The target was bacterial isopentenyl-diphosphate delta-isomerase.

Target sequence: MEKVVLVNSQDEVLGQMEKMQAHENGLLHRAFSVFLFNKQGEMLLQKRAGEKYHSPNQWTNACCSHPRLGESYPDAAKRRIKEELGIDCDLTEKFHFIYKADVGDGLWEHELDYVFTGDFDGDFNLNPDEVSEIRYISLADLQKEIAENPDHFTEWFKIILDEYLSQLK

Starting antibody Fv, with heavy (HC) and light (LC) chains each numbered sequentially: VH: QVQLQQSGAELVKPGASVKLSCKASGYIFTIYFIYWVKQRPGQGLEWIGEIYPKHGNTNFNEKFKSKATLTVDKSSSTAYMQLSSLTSEDSAVYYCTRESQKWYWGQGTLVTVSA VL: DIQMTQSPASLSVSVGETVTITCRASENVYNYLAWYQQKQGKSPQLLVYAASSLEDGVPSRFSGSGSGTQYSLKINSLQSEDFGSYYCQHNYGILPTFGGGTKLEIK

This is the structural model for those sequences.
């Protein structure tokens, strides 16, 4: 099973733990989120594959995952957009934050999340084990969809849009 | 603006139950934990328990598992705490609070248990 | 449950003095520690989060420090508005807890 990097609130490494165990115990670990925009300013969404063991079939930002031990956040973000979406693009670190959410089935997200943005209008090569669909959406339409069907979207995505939207620019 | 508006003071008899409310506004209610805290006069803060409104899942301080019941009404963005079998030890101010990077607190509800 | 032991329970000091309040956790809380100030009749107000980060609007005479199981809140050059009660709280893992509080009184 994949391991995550456990940290304190100052991003000091405490060790590694199996991903499932960290989620079962609500332990803080490193994460990143990538937001991509096209030339029209629309946000890229991915739909998580049905085989993900939390939040399957939910819409979220372009990419979210975990750095490996000794891997920088920018390198992890570039690695995962390549692995999940089949793309390369420049990413800019915007901010980081800590959140805690109950994602169901006895699992918790407790993440120190570094948020990156980038621009992309090119072609994708999706990994179907990770991502089932993608689409671009305007912010106005996205906010309407979240208001109408909040359970279609991941917890962390909704937290980012609810509390940190202005910082994505 | 994040606001937690709590219900008004309660005067109740020993052995009765009381249900306190905490109405949330200014944020997406379902994606943040709501916590409940007890403070007796001249004493410190004791956390009672938490609820995650999306699922209704709760965790309690063991001291309060048989005393408190936590629920939510998602349609009204309101959290509730029911206290049962009241005694004089339950006379306190009760706060609701929401956590993310920082904690937002309600104004508190005074419960007085008087024979 | 992680227990928080806060000391002293009360402290009588004069305006202009410097105080340190300590908080000990029964196990490592990895800097998931907050400090609150509470005035009589009011809800608690956040001073410090993440052990040492000062909340916006809190005067720089307040500072937090520590790691592991030992944490401190320091107040330099006390002002008259600083009297009241102070609490530490950990938020490590799922179940948070509070320290017993420190009542700061005018000598």
């Amino acid at each position: 099973m994949e391991k995550v990097v456990l940290v304190n609130s100052q991003d000091e490494v405490l060790g590694q733990m199996e991903k499932m165990q960290a989620h079962e115990n609500g332990l803080l670990h490193r994460a990143f989120s990538v937001f991509l925009f096209n030339k029209q300013g629309e946000m890229l969404l991915q739909k998580r594959a049905g085989e993900k063991y939390h939040s399957p079939n939910q819409w979220t930002n372009a990419c979210c995952s975990h750095p490996r031990l000794g891997e920088s956040y920018p390198d992890a973000a570039k690695r995962r957009i390549k692995e999940e979406l089949g793309i390369d693009c420049d990413l800019t670190e915007k901010f980081h934050f800590i959140y805690k959410a109950d994602v169901g089935d006895g699992l918790w997200e407790h993440e120190l999340d570094y948020v990156f943005t980038g621009d992309f209008d090119g072609d994708f090569n999706l990994n179907p084990d990770e991502v089932s669909e993608i689409r671009y959406i305007s912010l106005a339409d996205l906010q309407k969809e979240i208001a109408e069907n909040p359970d279609h979207f991941t917890e962390w995505f909704k937290i980012i849009l609810d509390e940190y939207l202005s910082q994505l620019k | 603006q994040v606001q937690l508006q709590q219900s008004g003071a309660e005067l109740v008899k020993p052995g009765a139950s009381v249900k306190l409310s905490c109405k949330a506004s200014g944020y997406i209610f379902t994606i943040y934990f709501i916590y409940w805290v007890k403070q007796r006069p001249g004493q410190g803060l004791e956390w009672i328990g938490e609820i995650y409104p999306k699922h209704g899942n709760t965790n309690f301080n063991e001291k309060f598992k048989s005393k408190a019941t936590l629920t939510v009404d998602k349609s009204s963005s309101t959290a509730y705490m029911q206290l049962s079998s009241l005694t004089s030890e339950d006379s306190a101010v009760y706060y609701c609070t929401r956590e993310s990077q920082k904690w937002y607190w309600g104004q508190g509800t005074l419960v007085t248990v008087s024979a | 449950d992680i227990q928080m032991t806060q000391s002293p329970a009360s402290l009588s000091v004069s305006v202009g003095e410097t105080v340190t309040i300590t908080c000990r956790a029964s196990e490592n809380v990895y800097n998931y520690l907050a400090w609150y100030q509470q005035k009589q009749g009011k809800s608690p107000q956040l001073l410090v989060y993440a052990a040492s980060s000062l909340e916006d609007g809190v005067p720089s005479r307040f500072s937090g420090s520590g790691s592991g199981t030992q944490y401190s809140l320091k107040i330099n050059s006390l002002q008259s508005e600083d009297f009241g009660s102070y609490y530490c709280q950990h938020n490590y893992g799922i179940l948070p807890t509070f320290g017993g509080g420190t009542k700061l009184e005018i000598k």

All structures and binding effects described here came from prediction rather than measurement.

## Design 1: HC 55 and 101

The first design combined HC His55→Lys + Gln101→Ile. His55 had rested against target Asp102 and Val103, while Gln101 had only grazed target Tyr164. As modeled, the pair appeared to impair binding severely, and the starting sequence remained the working design. No reliable complex emerged, so neither mutation could be singled out.

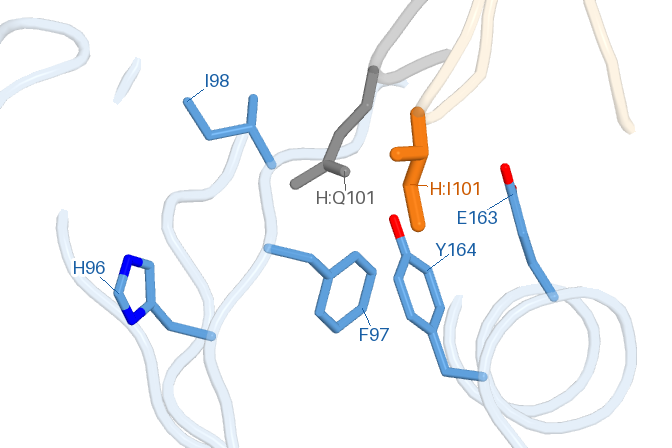
HC Gln101→Ile overlaid on the earlier pose near target Ile98, Glu163 and Tyr164, with the old side chain gray, the new one orange and target residues blue. The close-ups each come from a single predicted structure, whose polar contacts are dashed; the text follows the consensus of the predictions, so the two can differ.

## Design 2: HC 28

HC Ile28→His changed a CDR-H1 residue that lay against target Asp162 and hydrogen-bonded to it through the backbone. Predicted affinity was badly compromised, and the mutation was dropped. The antibody could not be placed with confidence; perhaps a flat, polar ring fitted poorly where an aliphatic chain had been.

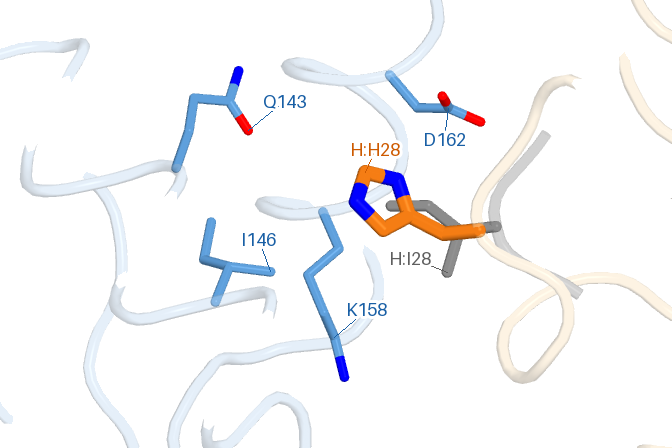
HC Ile28→His beside target Ile146, Lys158 and Asp162.

## Design 3: HC 33 and 59

Next came HC Phe33→Leu + Asn59→Asp. Phe33 had contacted target Lys100, Ala101, Asp102 and Trp108, whereas Asn59 had just reached that tryptophan. The pair was expected to lower affinity sharply and was discarded. No dependable pose resulted. Losing a well-packed aromatic ring was a plausible cause, though the added negative charge may also have mattered.

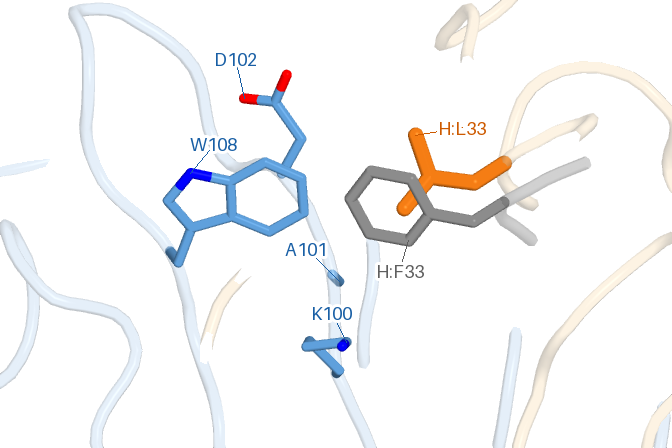
HC Phe33→Leu among target Lys100, Ala101, Asp102 and Trp108.

## Design 4: LC 94

LC Ile94→Arg replaced a CDR-L3 residue that touched target Asn25 and Trp108 and hydrogen-bonded through its backbone to target Lys100. Predicted binding went up, and this became the working design.

Arg94 still lay against Trp108. LC Asn91 gained a hydrogen bond to Lys100, and LC Tyr32 reached target His110 but lost its bond to the target Val7 backbone. LC Tyr92 parted from target Leu27. Arginine often sits favorably against tryptophan, but these mixed changes did not clearly explain the gain.

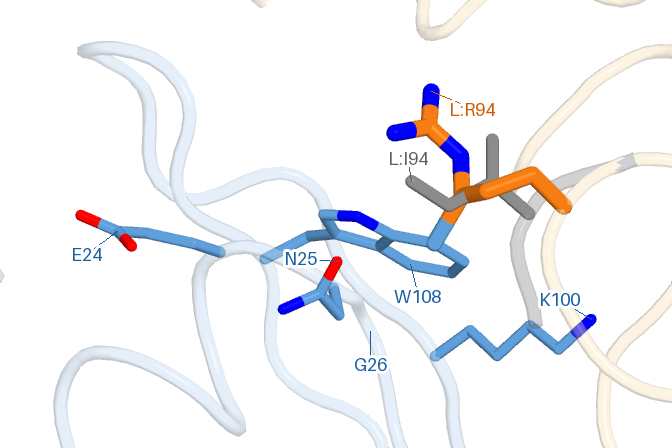
LC Ile94→Arg near target Glu24, Asn25, Lys100 and Trp108.

## Design 5: HC 32 and LC 94

This design carried HC Tyr32→Phe + LC Arg94→Tyr. Tyr32 had touched target Ile159 and hydrogen-bonded to target Asp162; Arg94 had leaned on target Trp108. The mutations yielded a looser predicted binder and were not kept.

The pose shifted. Phe32 contacted target Ile159, Asp162 and Glu163 without hydrogen bonding, Tyr94 met target His110, and HC Ile28 lost its hold on Asp162. New contacts from CDR-H2 apparently did not compensate, and either mutation could have driven the movement.

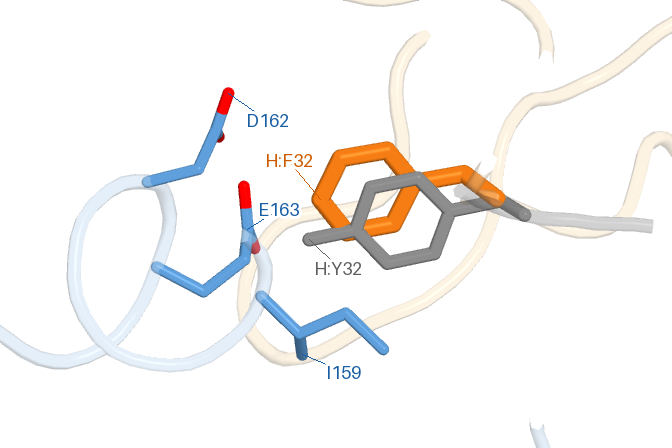
HC Tyr32→Phe beside target Ile159, Asp162 and Glu163.

## Design 6: HC 28 and 31

HC Ile28→Met + Ile31→Val altered two residues facing a target helix, the first at Asp162 and the second at Lys158 and Ile159. With both, the antibody was predicted to bind more tightly, and it became the working design.

Met28 preserved the Asp162 contacts and also reached target Ile146 and Lys158, while the smaller Val31 kept both its partners. Methionine's longer, flexible chain probably covered more surface, although neither mutation was tried alone.

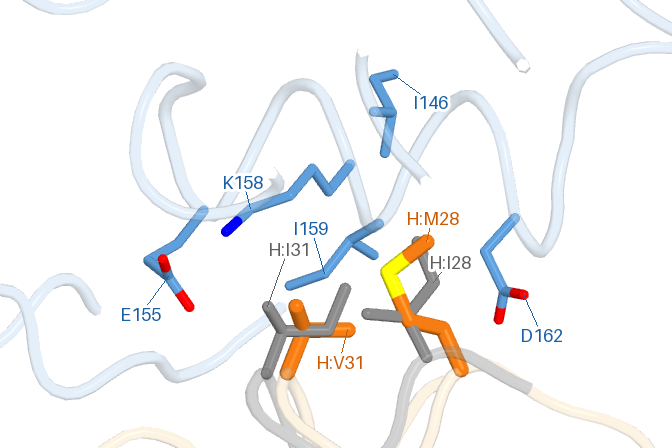
HC Ile28→Met + Ile31→Val near target Ile146, Lys158, Ile159 and Asp162.

## Design 7: HC 32 and LC 52

HC Tyr32→His + LC Ser52→Asn followed. In the working design, Tyr32 touched target Ile159 and hydrogen-bonded to target Asp162 and Glu163, while Ser52 bonded to target Gln10. The modeled pair appeared to leave binding about the same and was not adopted. His32 retained the Ile159 contact and the Glu163 bond, and Asn52 still bonded to Gln10. A polar ring apparently did much of tyrosine's job.

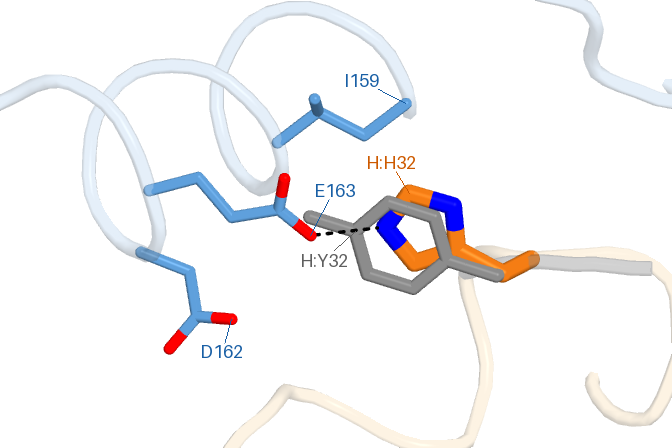
HC Tyr32→His beside target Ile159, Asp162 and Glu163.

## Design 8: LC 52

LC Ser52→Asn was then tried alone, again replacing the serine bonded to target Gln10. Predicted affinity was essentially unaltered, and the working design kept serine. This time Asn52 only brushed Gln10, suggesting that the hydrogen bond contributed little.

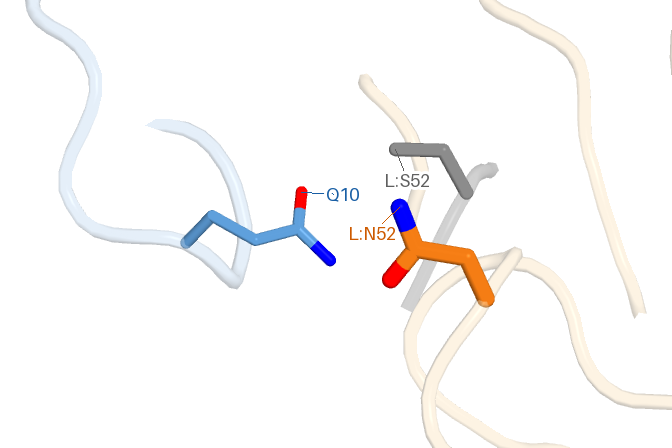
LC Ser52→Asn next to target Gln10.

## Design 9: HC 99 and LC 94

This design joined HC Glu99→Thr + LC Arg94→Tyr. Glu99 had scarcely contacted target Lys100; Arg94 had rested on target Trp108 and bonded to the target Glu24 backbone. The pair was expected to lower affinity and was set aside.

Thr99 made no lasting contact, and LC Asn91 lost its bond to Lys100. Tyr94 touched Trp108 and bonded to the backbone of target Asn25 and Gly26. Both designs with Tyr94 had now fared worse, hinting that arginine was preferable, though each carried a second mutation.

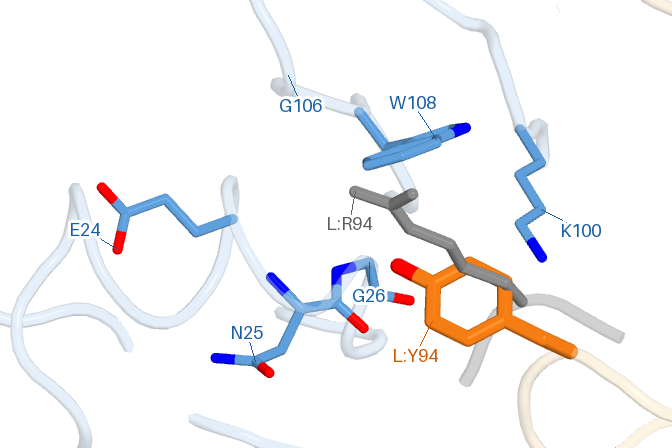
LC Arg94→Tyr near target Glu24, Asn25, Gly26 and Trp108.

## Design 10: HC 99

HC Glu99→Tyr put a large neutral ring in place of the acid that skimmed target Lys100. Computed binding stayed roughly flat, so the working design stood. Tyr99 only grazed target Ile98, as suited a peripheral position. The bond between LC Asn91 and Lys100 vanished again, so its loss alone probably did not explain design 9.

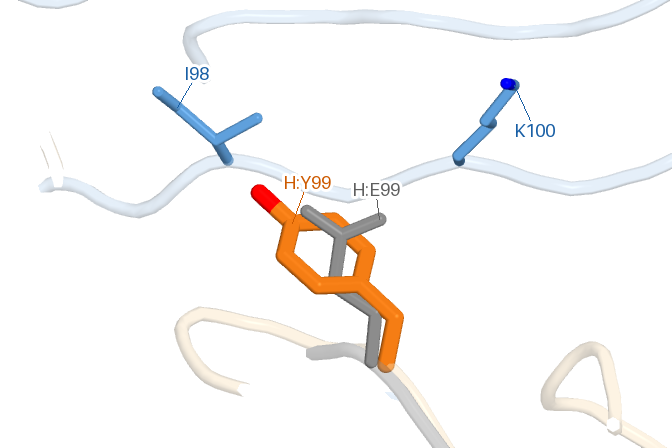
HC Glu99→Tyr near target Ile98 and Lys100.

## Design 11: HC 50 and LC 93

HC Glu50→Leu + LC Gly93→Ser replaced an acid at the edge of target Trp108 and a glycine whose backbone bonded to target Lys100. They yielded a binder predicted to be about equivalent, which was not retained. Leu50 settled against Trp108, Ser93 made no persistent contact, and LC Arg94 gained a bond to the target Gly106 backbone. Gains and losses may have canceled.

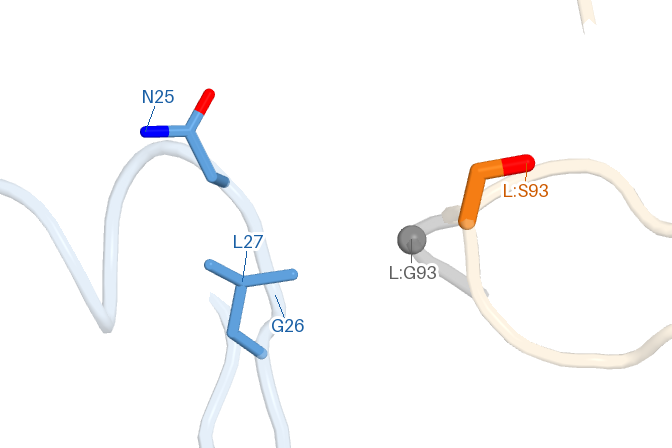
LC Gly93→Ser near target Asn25, Gly26 and Leu27.

## Design 12: HC 52 and LC 53

Next was HC Tyr52→Lys + LC Ser53→His. Tyr52 had lain across target Ala101, Asp102 and Glu155, hydrogen-bonding to the last; Ser53 had bonded to target Gln10. With these mutations, the antibody was predicted to bind far less tightly, and both were dropped. No trustworthy pose was obtained. Despite the nearby acids, lysine may have been a poor substitute for the ring's broad surface, though His53 could also have interfered.

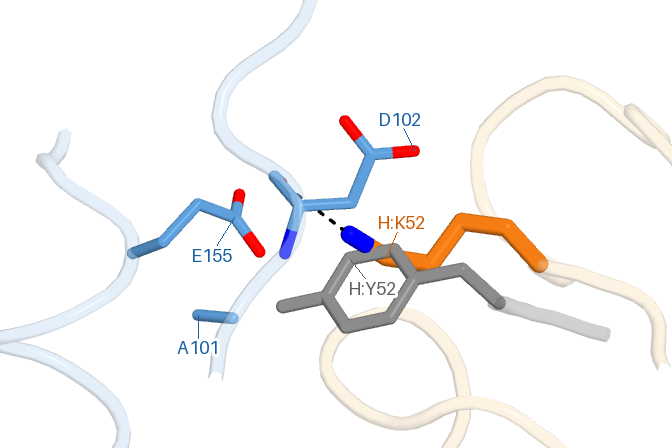
HC Tyr52→Lys beside target Ala101, Asp102 and Glu155.

## Design 13: LC 91

LC Asn91→Asp gave a negative charge to a residue hydrogen-bonded to target Lys100. In the model, binding appeared largely unaffected, and asparagine stayed. Asp91 formed a salt bridge with Lys100, but the cost of stripping water from a charged group may have offset the attraction.

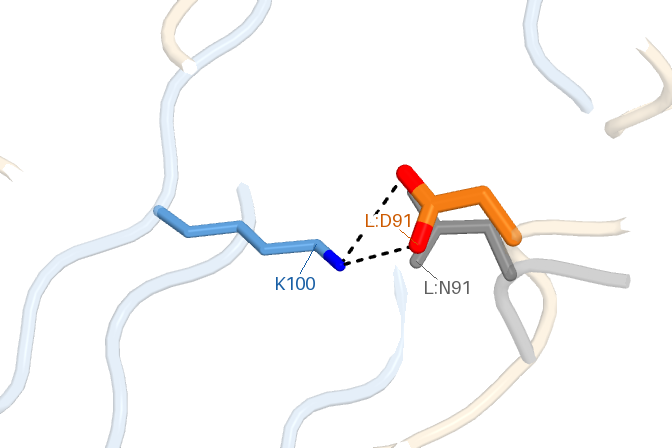
LC Asn91→Asp facing target Lys100.

## Design 14: HC 52 and 100

HC Tyr52→Phe + Ser100→Asp removed two hydroxyl groups. Tyr52 had hydrogen-bonded to target Glu155, and Ser100 to target Glu163. Predicted affinity was severely compromised, and the pair was rejected. The binding geometry was left uncertain. Phenylalanine could not supply tyrosine's bond, and aspartate probably repelled Glu163, but their effects could not be separated.

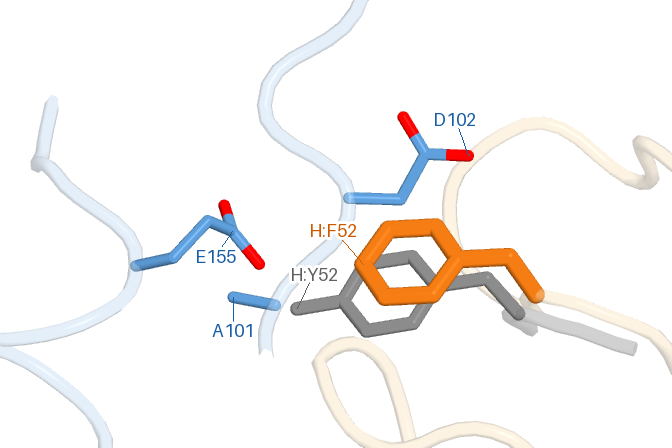
HC Tyr52→Phe overlaid on the earlier pose beside target Ala101, Asp102 and Glu155.

## Design 15: HC 57 and 98

HC Asn57→Glu + Arg98→His changed two partners of target acids: Asn57 had hydrogen-bonded to Asp102, and Arg98 had formed a salt bridge with Glu163. The mutations were expected to lower affinity and were not carried forward. Glu57 placed a negative charge near Asp102, and His98 held no stable contact. Both changes plausibly worsened the charge match.

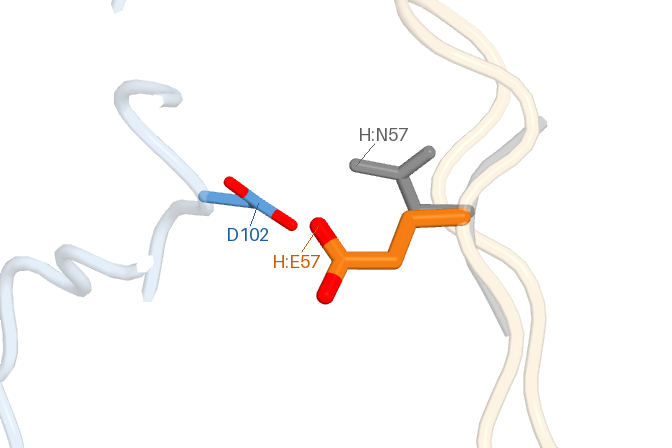
HC Asn57→Glu next to target Asp102.

## Design 16: LC 32 and 52

This design paired LC Tyr32→Glu + Ser52→Asn. Tyr32 had contacted target Asn8 and Leu28 and bonded to the target Val7 backbone; Ser52 had bonded to target Gln10. The pair yielded a tighter predicted binder, which became the working design.

Glu32 lay against target Ser9 and hydrogen-bonded to both its backbone and side chain, while Asn52 kept the Gln10 bond. Since Ser52→Asn alone had changed little, Glu32 probably supplied the gain, its carboxylate suiting this loop's hydrogen-bond donors.

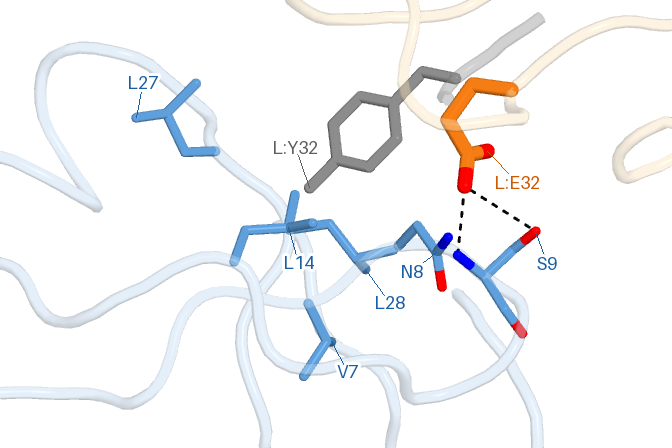
LC Tyr32→Glu near target Val7, Asn8, Ser9 and Leu28.

## What the predictions favored

Design 16 was the best overall and was predicted to bind far better than the start, with a confidently modeled interface. It carried HC Ile28→Met + Ile31→Val and LC Tyr32→Glu + Ser52→Asn + Ile94→Arg.

Final sequence: VH: QVQLQQSGAELVKPGASVKLSCKASGYMFTVYFIYWVKQRPGQGLEWIGEIYPKHGNTNFNEKFKSKATLTVDKSSSTAYMQLSSLTSEDSAVYYCTRESQKWYWGQGTLVTVSA VL: DIQMTQSPASLSVSVGETVTITCRASENVYNELAWYQQKQGKSPQLLVYAANSLEDGVPSRFSGSGSGTQYSLKINSLQSEDFGSYYCQHNYGRLPTFGGGTKLEIK

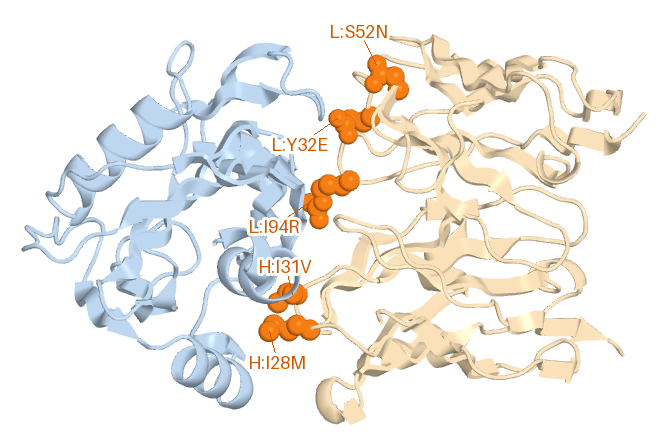
The final complex, with the target pale blue, the antibody pale orange and side chains that differ from the start as orange spheres.

Along the target helix from Glu155 to Glu163, the predictions favored nonpolar HC Met28 and Val31, a hydrogen-bonding ring at HC 32, and HC Arg98 and Ser100 facing Glu163. Around target Lys100 to Asp102 and Trp108, they favored keeping aromatic HC Phe33 and Tyr52 and polar HC His55 and Asn57, with arginine at LC 94. At target Ser9, they favored a hydrogen-bond acceptor, glutamate, at LC 32. HC 50 and 99 and LC 52, 91 and 93 tolerated substitution.

The predictions argued against histidine at HC 28. Less certainly, because those mutations came in pairs, they also argued against removing the rings at HC 33 and 52, putting tyrosine at LC 94, and placing acids opposite target Asp102 or Glu163.